# Shaping a minibinder against a Sulfolobaceae Pleckstrin homology domain

The target is a bacterial Pleckstrin homology domain-containing protein from Sulfolobaceae, possibly just one domain of it.

Target sequence: MVQICIKGDNLIIKLKGFEKVVALKGSLKIPFNCVGRVAYVKDLDDTEKEQIYPKMRLGGLSIGEILYGGFTTSLGLAFFATKKLERSIVIYIKCSFPYKIVVIEVSDSETLSELEKKLKNSDSSD

The starting design is an 86-residue helical minibinder: SNYFIAKLLAAAGDPEKLVKAIMQTIDNIPEDEKNKKFKKKLKKAIKKIVEKMAENEDDEEAEEKVFKEFTEYIQQIVKDYAKENQ

Backbone model:
Amino acid sequence: MVQICIKGDNLIIKLKGFEKVVALKGSLKIPFNCVGRVAYVKDLDDTEKEQIYPKMRLGGLSIGEILYGGFTTSLGLAFFATKKLERSIVIYIKCSFPYKIVVIEVSDSETLSELEKKLKNSDSSD
Amino acid sequence: SNYFIAKLLAAAGDPEKLVKAIMQTIDNIPEDEKNKKFKKKLKKAIKKIVEKMAENEDDEEAEEKVFKEFTEYIQQIVKDYAKENQ
């Protein structure tokens, strides 16, 4: 599972141990003002689930439901780090960033609430 | 065949290169009965190491042991495949 944290103006996604190896990537650094919607994949409707479903693997690993690395989706380029989509969160990116979405299985069950609070505080500053 | 065997053997000892070589082999090796069996073994091995590494998260000694066992298992799969193709 991956770790997420906020450092300065960035959302940091860190892969641990062998996840770095199979993803061919150790971390992502996303400007926090680029972070849009954050949701649990299990809470998405069928159309939204299809939009984030991985199509072509660009690098990394795809075996069954195990997905690590860069993929195409109908929304554009995506980064995946998960063993099962139903346990994942999706982060939508609203800037010109290499990825349009990031789909990860996080180790902390409070992650979505924490991110939503930070996003609301950011937006309130106008 | 010899290309994929050489790539897998050359990547031994480097986790990133080994995983990359395995996925390239799975994606690109021509389809025949022996190669289908070879691909299936490689897929099972990758799936197993991902699961075993998750069980040993933050234990560097255990991760090192798991990777060593995985490398040895991949080398055996490659050796068996090479015999069948020679």

The site spans a target helix (Phe18, Glu19, Val21, Val22), strand residues (Arg57, Leu61, Ser62, Ile63, Ile66, Tyr68) and loops that include Met1 and Lys83. All structures and binding outcomes here come from computation, and none is measured.

Each round mutates the binder and compares the result with the baseline, the best design so far. The starting design has no reliable placement on the target, so its contacts are unknown.

## The binder's third helix and its neighbour

Round 1 changes Ile46 to Phe, in helix 3. How does the variant compare with the baseline in predicted affinity?

Prediction: It falls short. Its placement is also uncertain, so contacts cannot say why. The aromatic ring may be too bulky here.

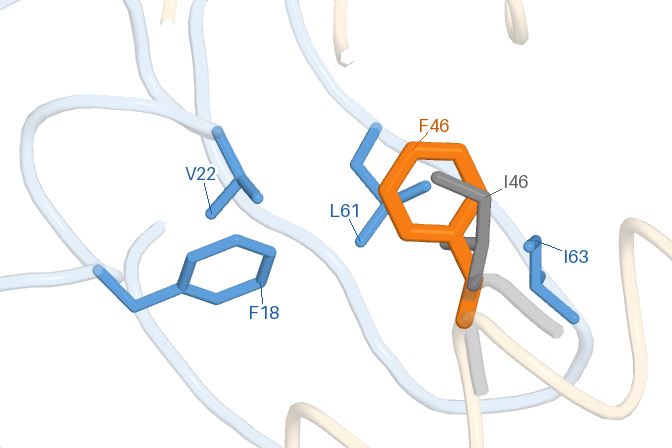
Ile46 to Phe near the target's Leu61 and Ile63, with the old side chain gray, the new one orange and target residues blue. Only one of the repeated predictions is pictured each time, with dashes for its possible hydrogen bonds; the text counts only contacts that most of the models share.

Round 2 changes Ile49 to Leu in helix 3 and Glu72 to Gln in helix 4, neither with a known partner. Would the pair likely compromise the binder's hold?

Prediction: Unlikely; the hold probably stays the same. No trustworthy pose emerges from reshaping one hydrophobic side chain and removing one charge, and neither mutation is kept.

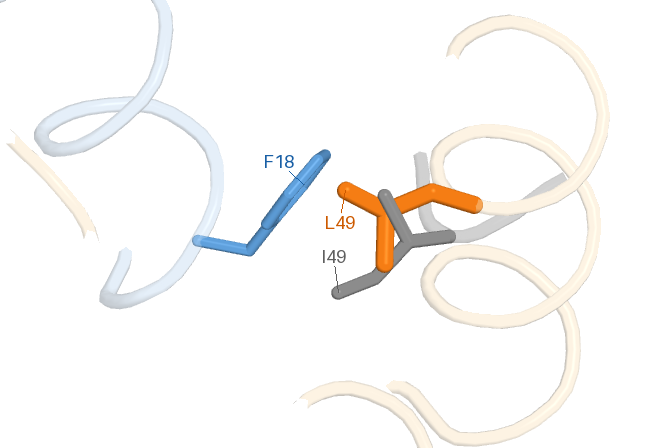
Ile49 to Leu beside the target's Phe18.

Round 3 changes Glu51 to Asp, shortening an acidic side chain of unknown role in helix 3. Does this improve modelled recognition of the target?

Prediction: No, recognition worsens. There are no dependable contacts to consult, but Asp favors helices less than Glu does, which could contribute.

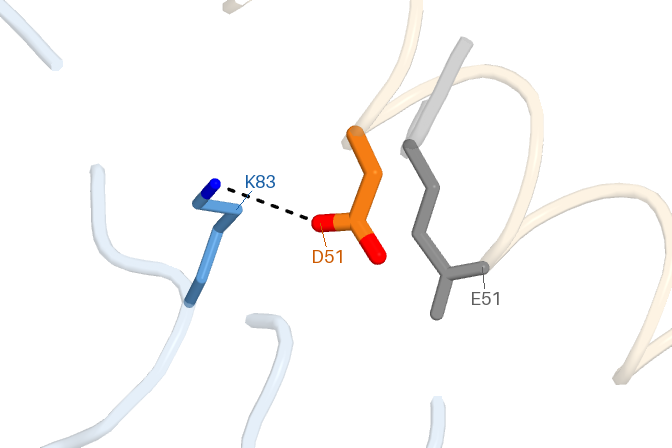
Glu51 to Asp with the target's Lys83.

Round 4 changes its neighbour, Val50, to Glu. If this were the only difference from the baseline, would predicted binding remain the same?

Prediction: No, it would decrease. The pose remains unresolved, though a charge may be unwelcome at this hydrophobic position.

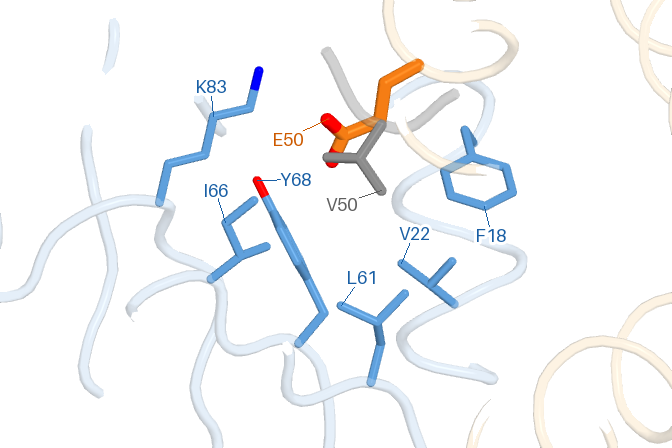
Val50 to Glu among the target's Phe18, Val22, Leu61 and Ile66.

Round 5 changes Ile49 to Leu on its own. Which direction does computed binding move?

Prediction: Nowhere; it stays flat. The binder still has no settled position, and Ile49 stays.

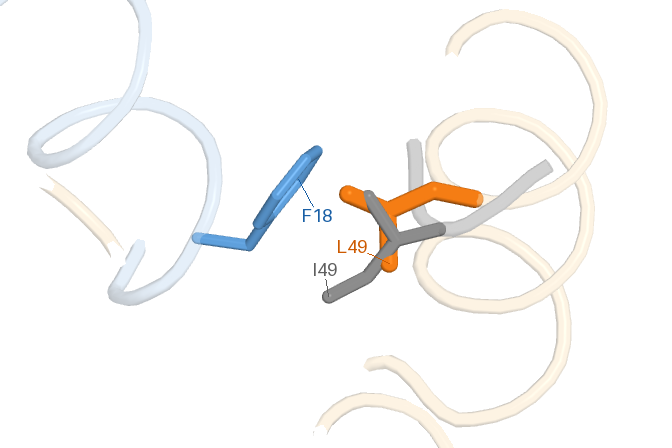
Ile49 to Leu next to the target's Phe18.

## Binder helices 2 and 3

Round 6 changes Lys20 to Leu in helix 2 and Ile46 to Leu in helix 3, both without known contacts. Is the pair expected to be affinity-enhancing, affinity-reducing or affinity-neutral?

Prediction: Affinity-neutral. The added hydrophobic surface brings no clear pose, and the pair is set aside.

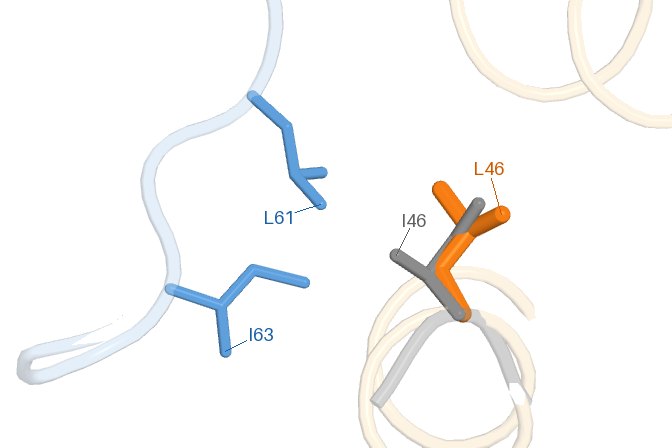
Ile46 to Leu with the target's Leu61 and Ile63.

Round 7 changes Lys43 to Leu, removing a positive charge of unknown role from helix 3. How does its predicted affinity compare with the baseline's?

Prediction: It is lower. With the binder unplaced, the contacts offer no explanation.

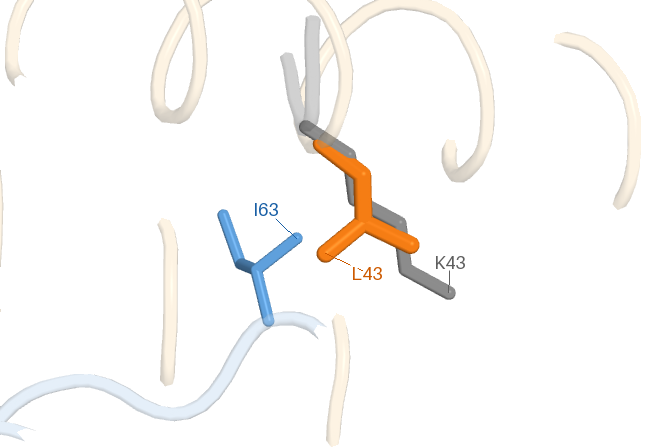
Lys43 to Leu near the target's Ile63.

Round 8 changes Glu16 to Asp in helix 2 and Lys43 to Tyr, again with no established partners. Would this likely weaken the hold on the target?

Prediction: Yes, it probably would. The pose is still in doubt, and either mutation could be responsible.

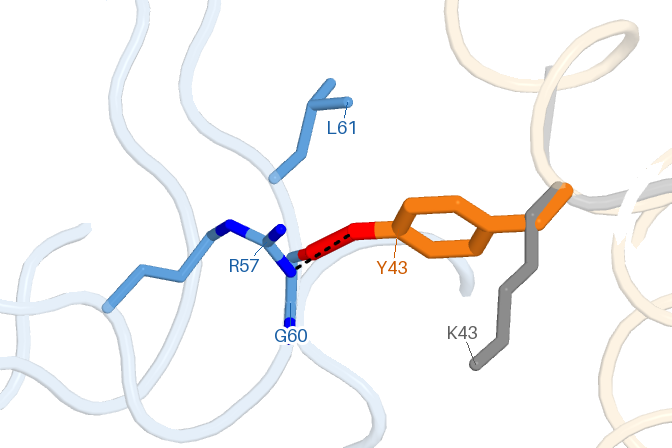
Lys43 to Tyr near the target's Arg57, Gly60 and Leu61, with the old binder laid onto the new pose.

Round 9 changes Ile46 to Val, trimming one carbon. Does modelled recognition improve?

Prediction: No; it is unaffected, and Ile46 stays. No firm pose appears, but the results so far suggest that position 46 accepts aliphatic side chains more readily than Phe.

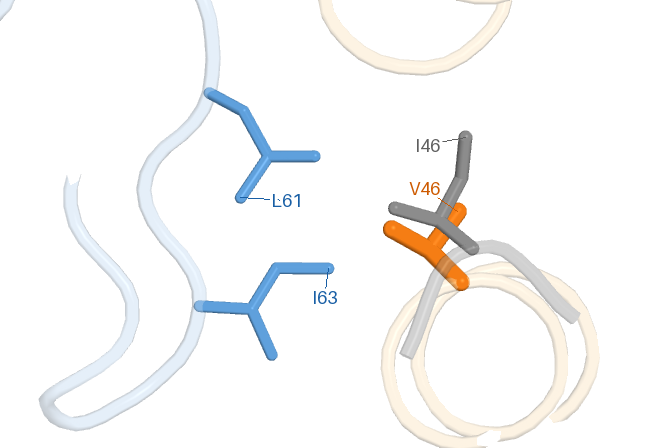
Ile46 to Val beside the target's Leu61 and Ile63.

## The end of helix 3 and beyond

Round 10 changes Val50 to Asn and, in the loop after helix 3, Glu57 to Asp. Neither has an assigned contact. Would predicted binding remain the same?

Prediction: No, it would decrease. Placement stays uncertain. This is another loss with a polar residue at position 50, although Asp57 may share the blame.

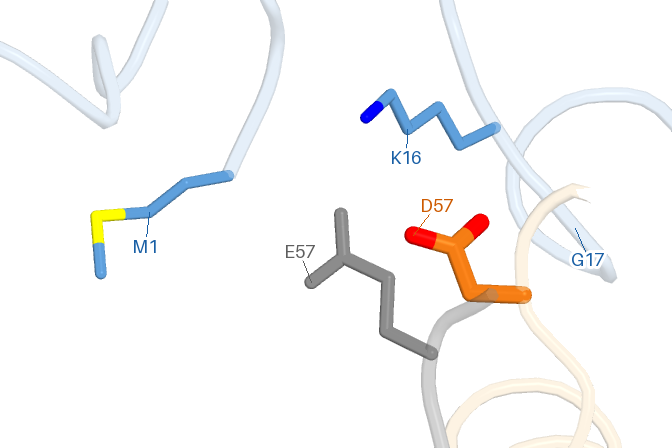
Glu57 to Asp near the target's Met1, Lys16 and Gly17.

Round 11 changes Lys43 to Leu and Met53 to Ser, both in helix 3 and without known partners. Which way does computed binding move?

Prediction: It stays about level, and neither is kept. Leu43 alone fared worse, so Ser53 may offset it, but there is no credible pose to show how.

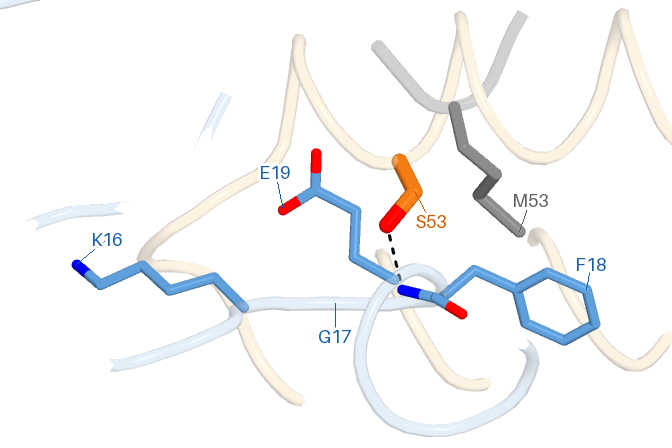
Met53 to Ser with the target's Lys16, Gly17, Phe18 and Glu19.

Round 12 changes Val50 to Leu and Ala54 to Asp in helix 3, and Phe67 to Glu in helix 4. None has a known contact. Is the trio expected to enhance affinity, reduce it or leave it alone?

Prediction: Strongly affinity-enhancing, and all three enter the baseline. The binder now has a confident pose, with Leu50 and Glu67 against the target's Phe18. Asp54 rests on the target's Met1, hydrogen-bonds to its backbone and forms a salt bridge with the target's Lys83, despite the like charge of the target's Glu19 nearby.

Leu reaches farther than Val and may cover the aromatic ring better, while the polar bonds of Asp54 could fix the helix's orientation. No mutation can be credited alone.

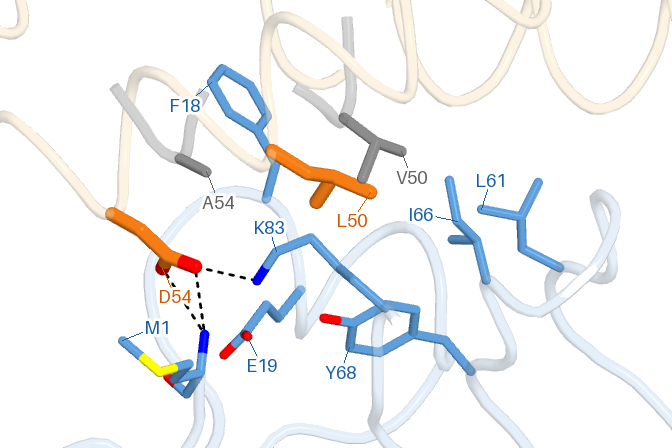
Val50 to Leu and Ala54 to Asp with the target's Met1, Phe18, Glu19 and Lys83.

## Facing the target's helix and Ile66

Round 13 changes Lys20 to Arg, Lys47 to Tyr and Leu50 to His. The old side chains lie against the target's Val21, Ile66 and Phe18, respectively. How does the variant compare in predicted affinity?

Prediction: It falls far short of the baseline, and the pose becomes unreliable. A polar His ring is plausibly a poor substitute for Leu against Phe18, though the other two mutations may also matter.

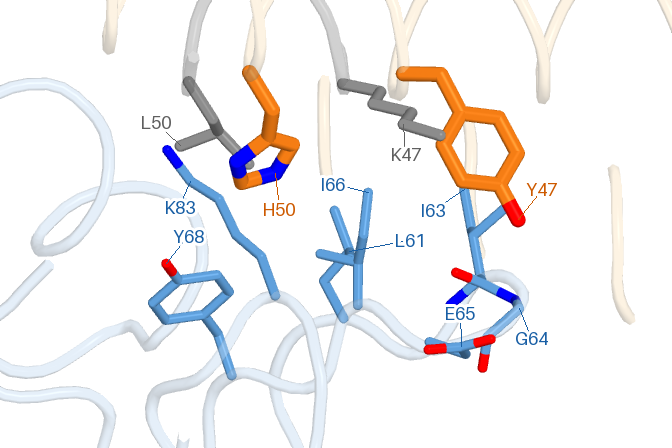
Leu50 to His and Lys47 to Tyr near the target's Leu61, Ile63, Ile66 and Tyr68.

Round 14 changes Lys47 to Arg and Glu57 to Lys. Lys47 touches the target's Ile66, while Glu57 lies against the target's Lys16 and forms a salt bridge with it. Would the pair likely compromise the hold?

Prediction: Unlikely; the hold would probably tighten, and both join the baseline. Arg47 keeps the Ile66 contact, presumably because Arg, like Lys, has a long hydrocarbon stem. Lys57 gives up the salt bridge and only grazes the target's Ser107. The contacts do not explain the gain, but that bridge appears dispensable.

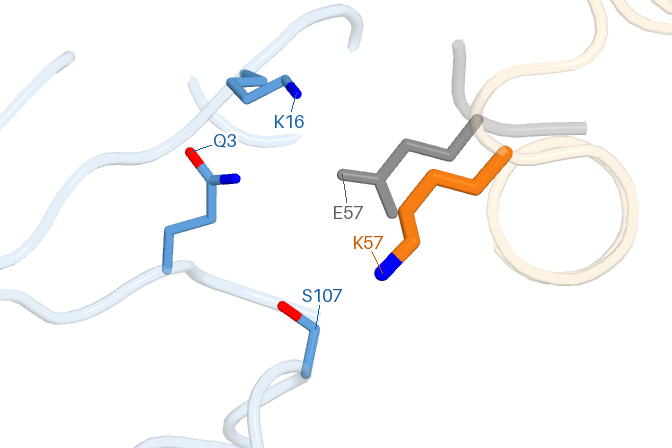
Glu57 to Lys with the target's Gln3, Lys16 and Ser107.

Round 15 changes Leu50 to Val and Met53 to Phe. Both old side chains press on the target's Phe18. Does modelled recognition improve?

Prediction: No, it worsens sharply, and the binder loses its defined position. Val may be too short, or Phe too bulky and rigid to replace flexible Met. Both are hydrophobic, which suggests that shape matters here too.

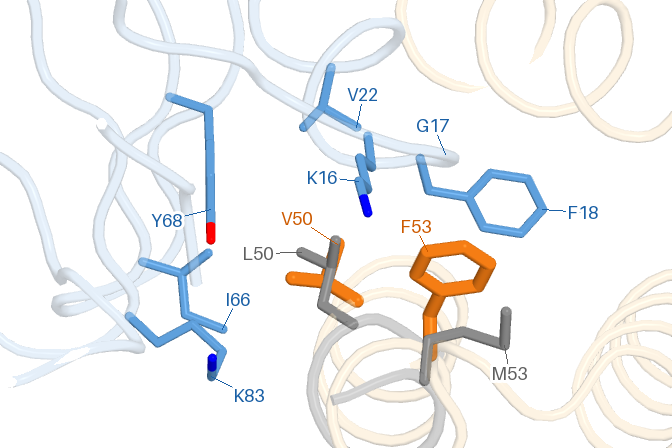
Leu50 to Val and Met53 to Phe around the target's Phe18, Val22 and Ile66.

## Around the target's Arg57 and Phe18

Round 16 changes Asp27 to Thr in helix 2 and Leu50 to Arg. Asp27 forms a salt bridge with the target's Arg57, and Leu50 meets the target's Phe18. Would predicted binding remain the same?

Prediction: No, it would drop steeply, with no dependable pose left. Burying a charge beside Phe18 is a likely cost, in line with the other polar replacements at position 50. The effect of Thr27 cannot be separated from it.

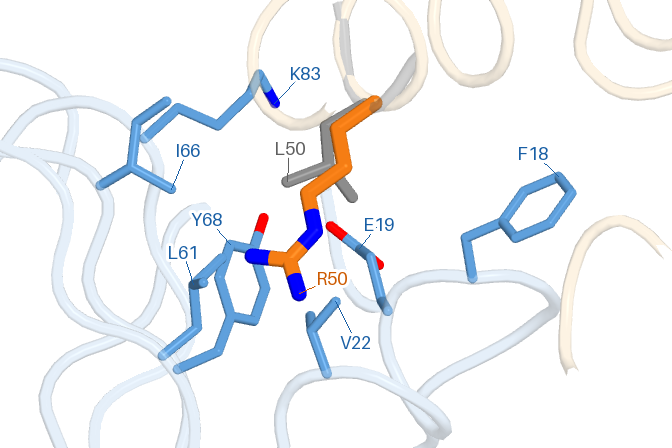
Leu50 to Arg near the target's Phe18, Glu19, Val22 and Lys83, with the variant laid onto the earlier design's pose.

Round 17 changes Asp27 to Tyr and Ile46 to Leu. Asp27 pairs with the target's Arg57, and Ile46 sits against the target's Leu61 and Ile63. Which direction does computed binding move?

Prediction: Upward, and both are carried forward. Tyr27 packs against Arg57 and hydrogen-bonds to the backbone of the target's Ser62. Leu46 keeps only the Ile63 contact, and Leu50 now also touches the target's Glu19. Tyr offers a broad ring and a polar tip, which may more than repay the lost salt bridge, although Leu46 could contribute as well.

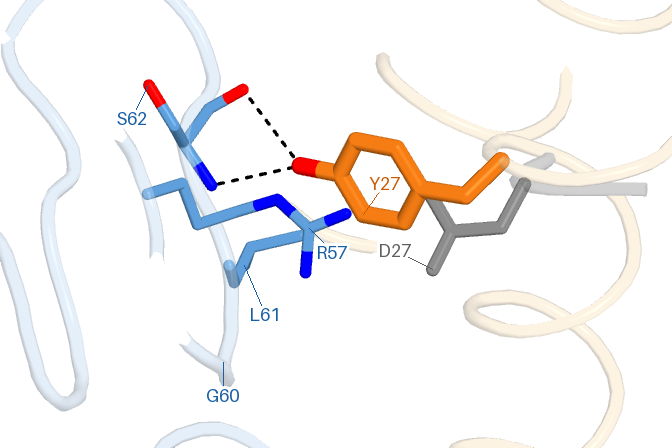
Asp27 to Tyr with the target's Arg57, Gly60, Leu61 and Ser62.

Round 18 changes Ile49 to Leu. In this baseline, Ile49 lies against the target's Phe18. Is the mutation expected to be affinity-enhancing, affinity-reducing or affinity-neutral?

Prediction: Affinity-enhancing, and it is kept. Leu49 also meets Phe18, while the binder's Glu51 loses its contact with the target's Lys83. The contacts give no clear cause, but Leu branches farther from the backbone and may fit the ring better. The same swap made little difference in rounds 2 and 5, perhaps because such fine adjustment pays only once the binder has a settled pose.

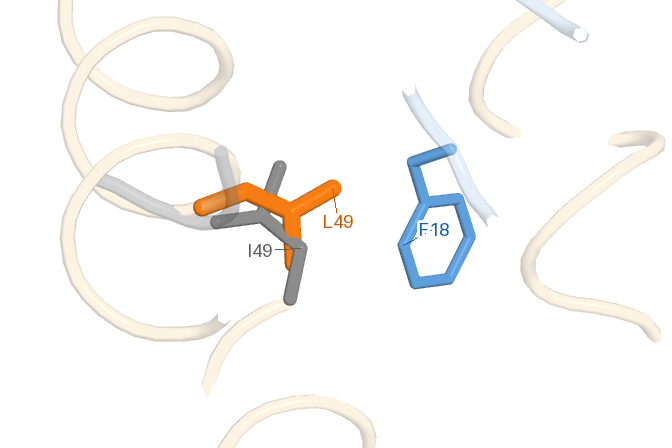
Ile49 to Leu alongside the target's Phe18.

## The whole interface

The best design overall comes from round 18 and is predicted to bind far better than the start, with a confident interface. It carries Tyr27, Leu46, Arg47, Leu49, Leu50, Asp54, Lys57 and Glu67.

Final sequence: SNYFIAKLLAAAGDPEKLVKAIMQTIYNIPEDEKNKKFKKKLKKALRKLLEKMDENKDDEEAEEKVEKEFTEYIQQIVKDYAKENQ

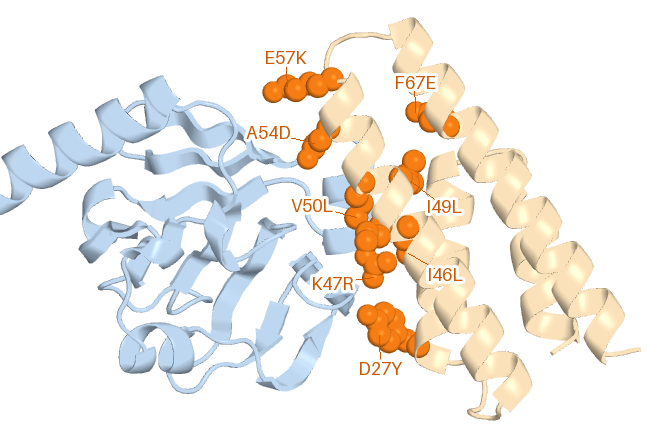
The final complex, with the target pale blue, the binder pale orange and the side chains that differ from the start as orange spheres.

## What this target wants

Above all, the predictions favor enclosing the target's Phe18. The binder surrounds it with Pro15, Glu16 and Val19 from helix 2, Leu49, Leu50 and Met53 from helix 3, and Glu67 from helix 4. Leu is the favored side chain at both 49 and 50.

The binder's Glu16, Val19 and Lys20 extend the cover to the target's Val21, and its Met23 reaches the target's Val22, Gly60 and Leu61. Long side chains suit the strand surface, where the binder's Lys43 and Arg47 lie on the target's Ile63 and Ile66.

Two polar anchors accompany this packing. One is a short acid at binder position 54, bonded to the target's Lys83 and Met1 backbone. The other is Tyr at position 27, lying on the target's Arg57 and bonded to its Ser62 backbone. Both arrived with other mutations, so their individual worth is uncertain.

The predictions argue against polar or charged residues at binder position 50, and against pairing Val50 with Phe53. More tentatively, since no pose supports them, they disfavor Phe46, Asp51 and Leu43 as single changes. They do not favor preserving every salt bridge: the designs that gave up those to the target's Lys16 in round 14 and Arg57 in round 17 are both predicted to bind better.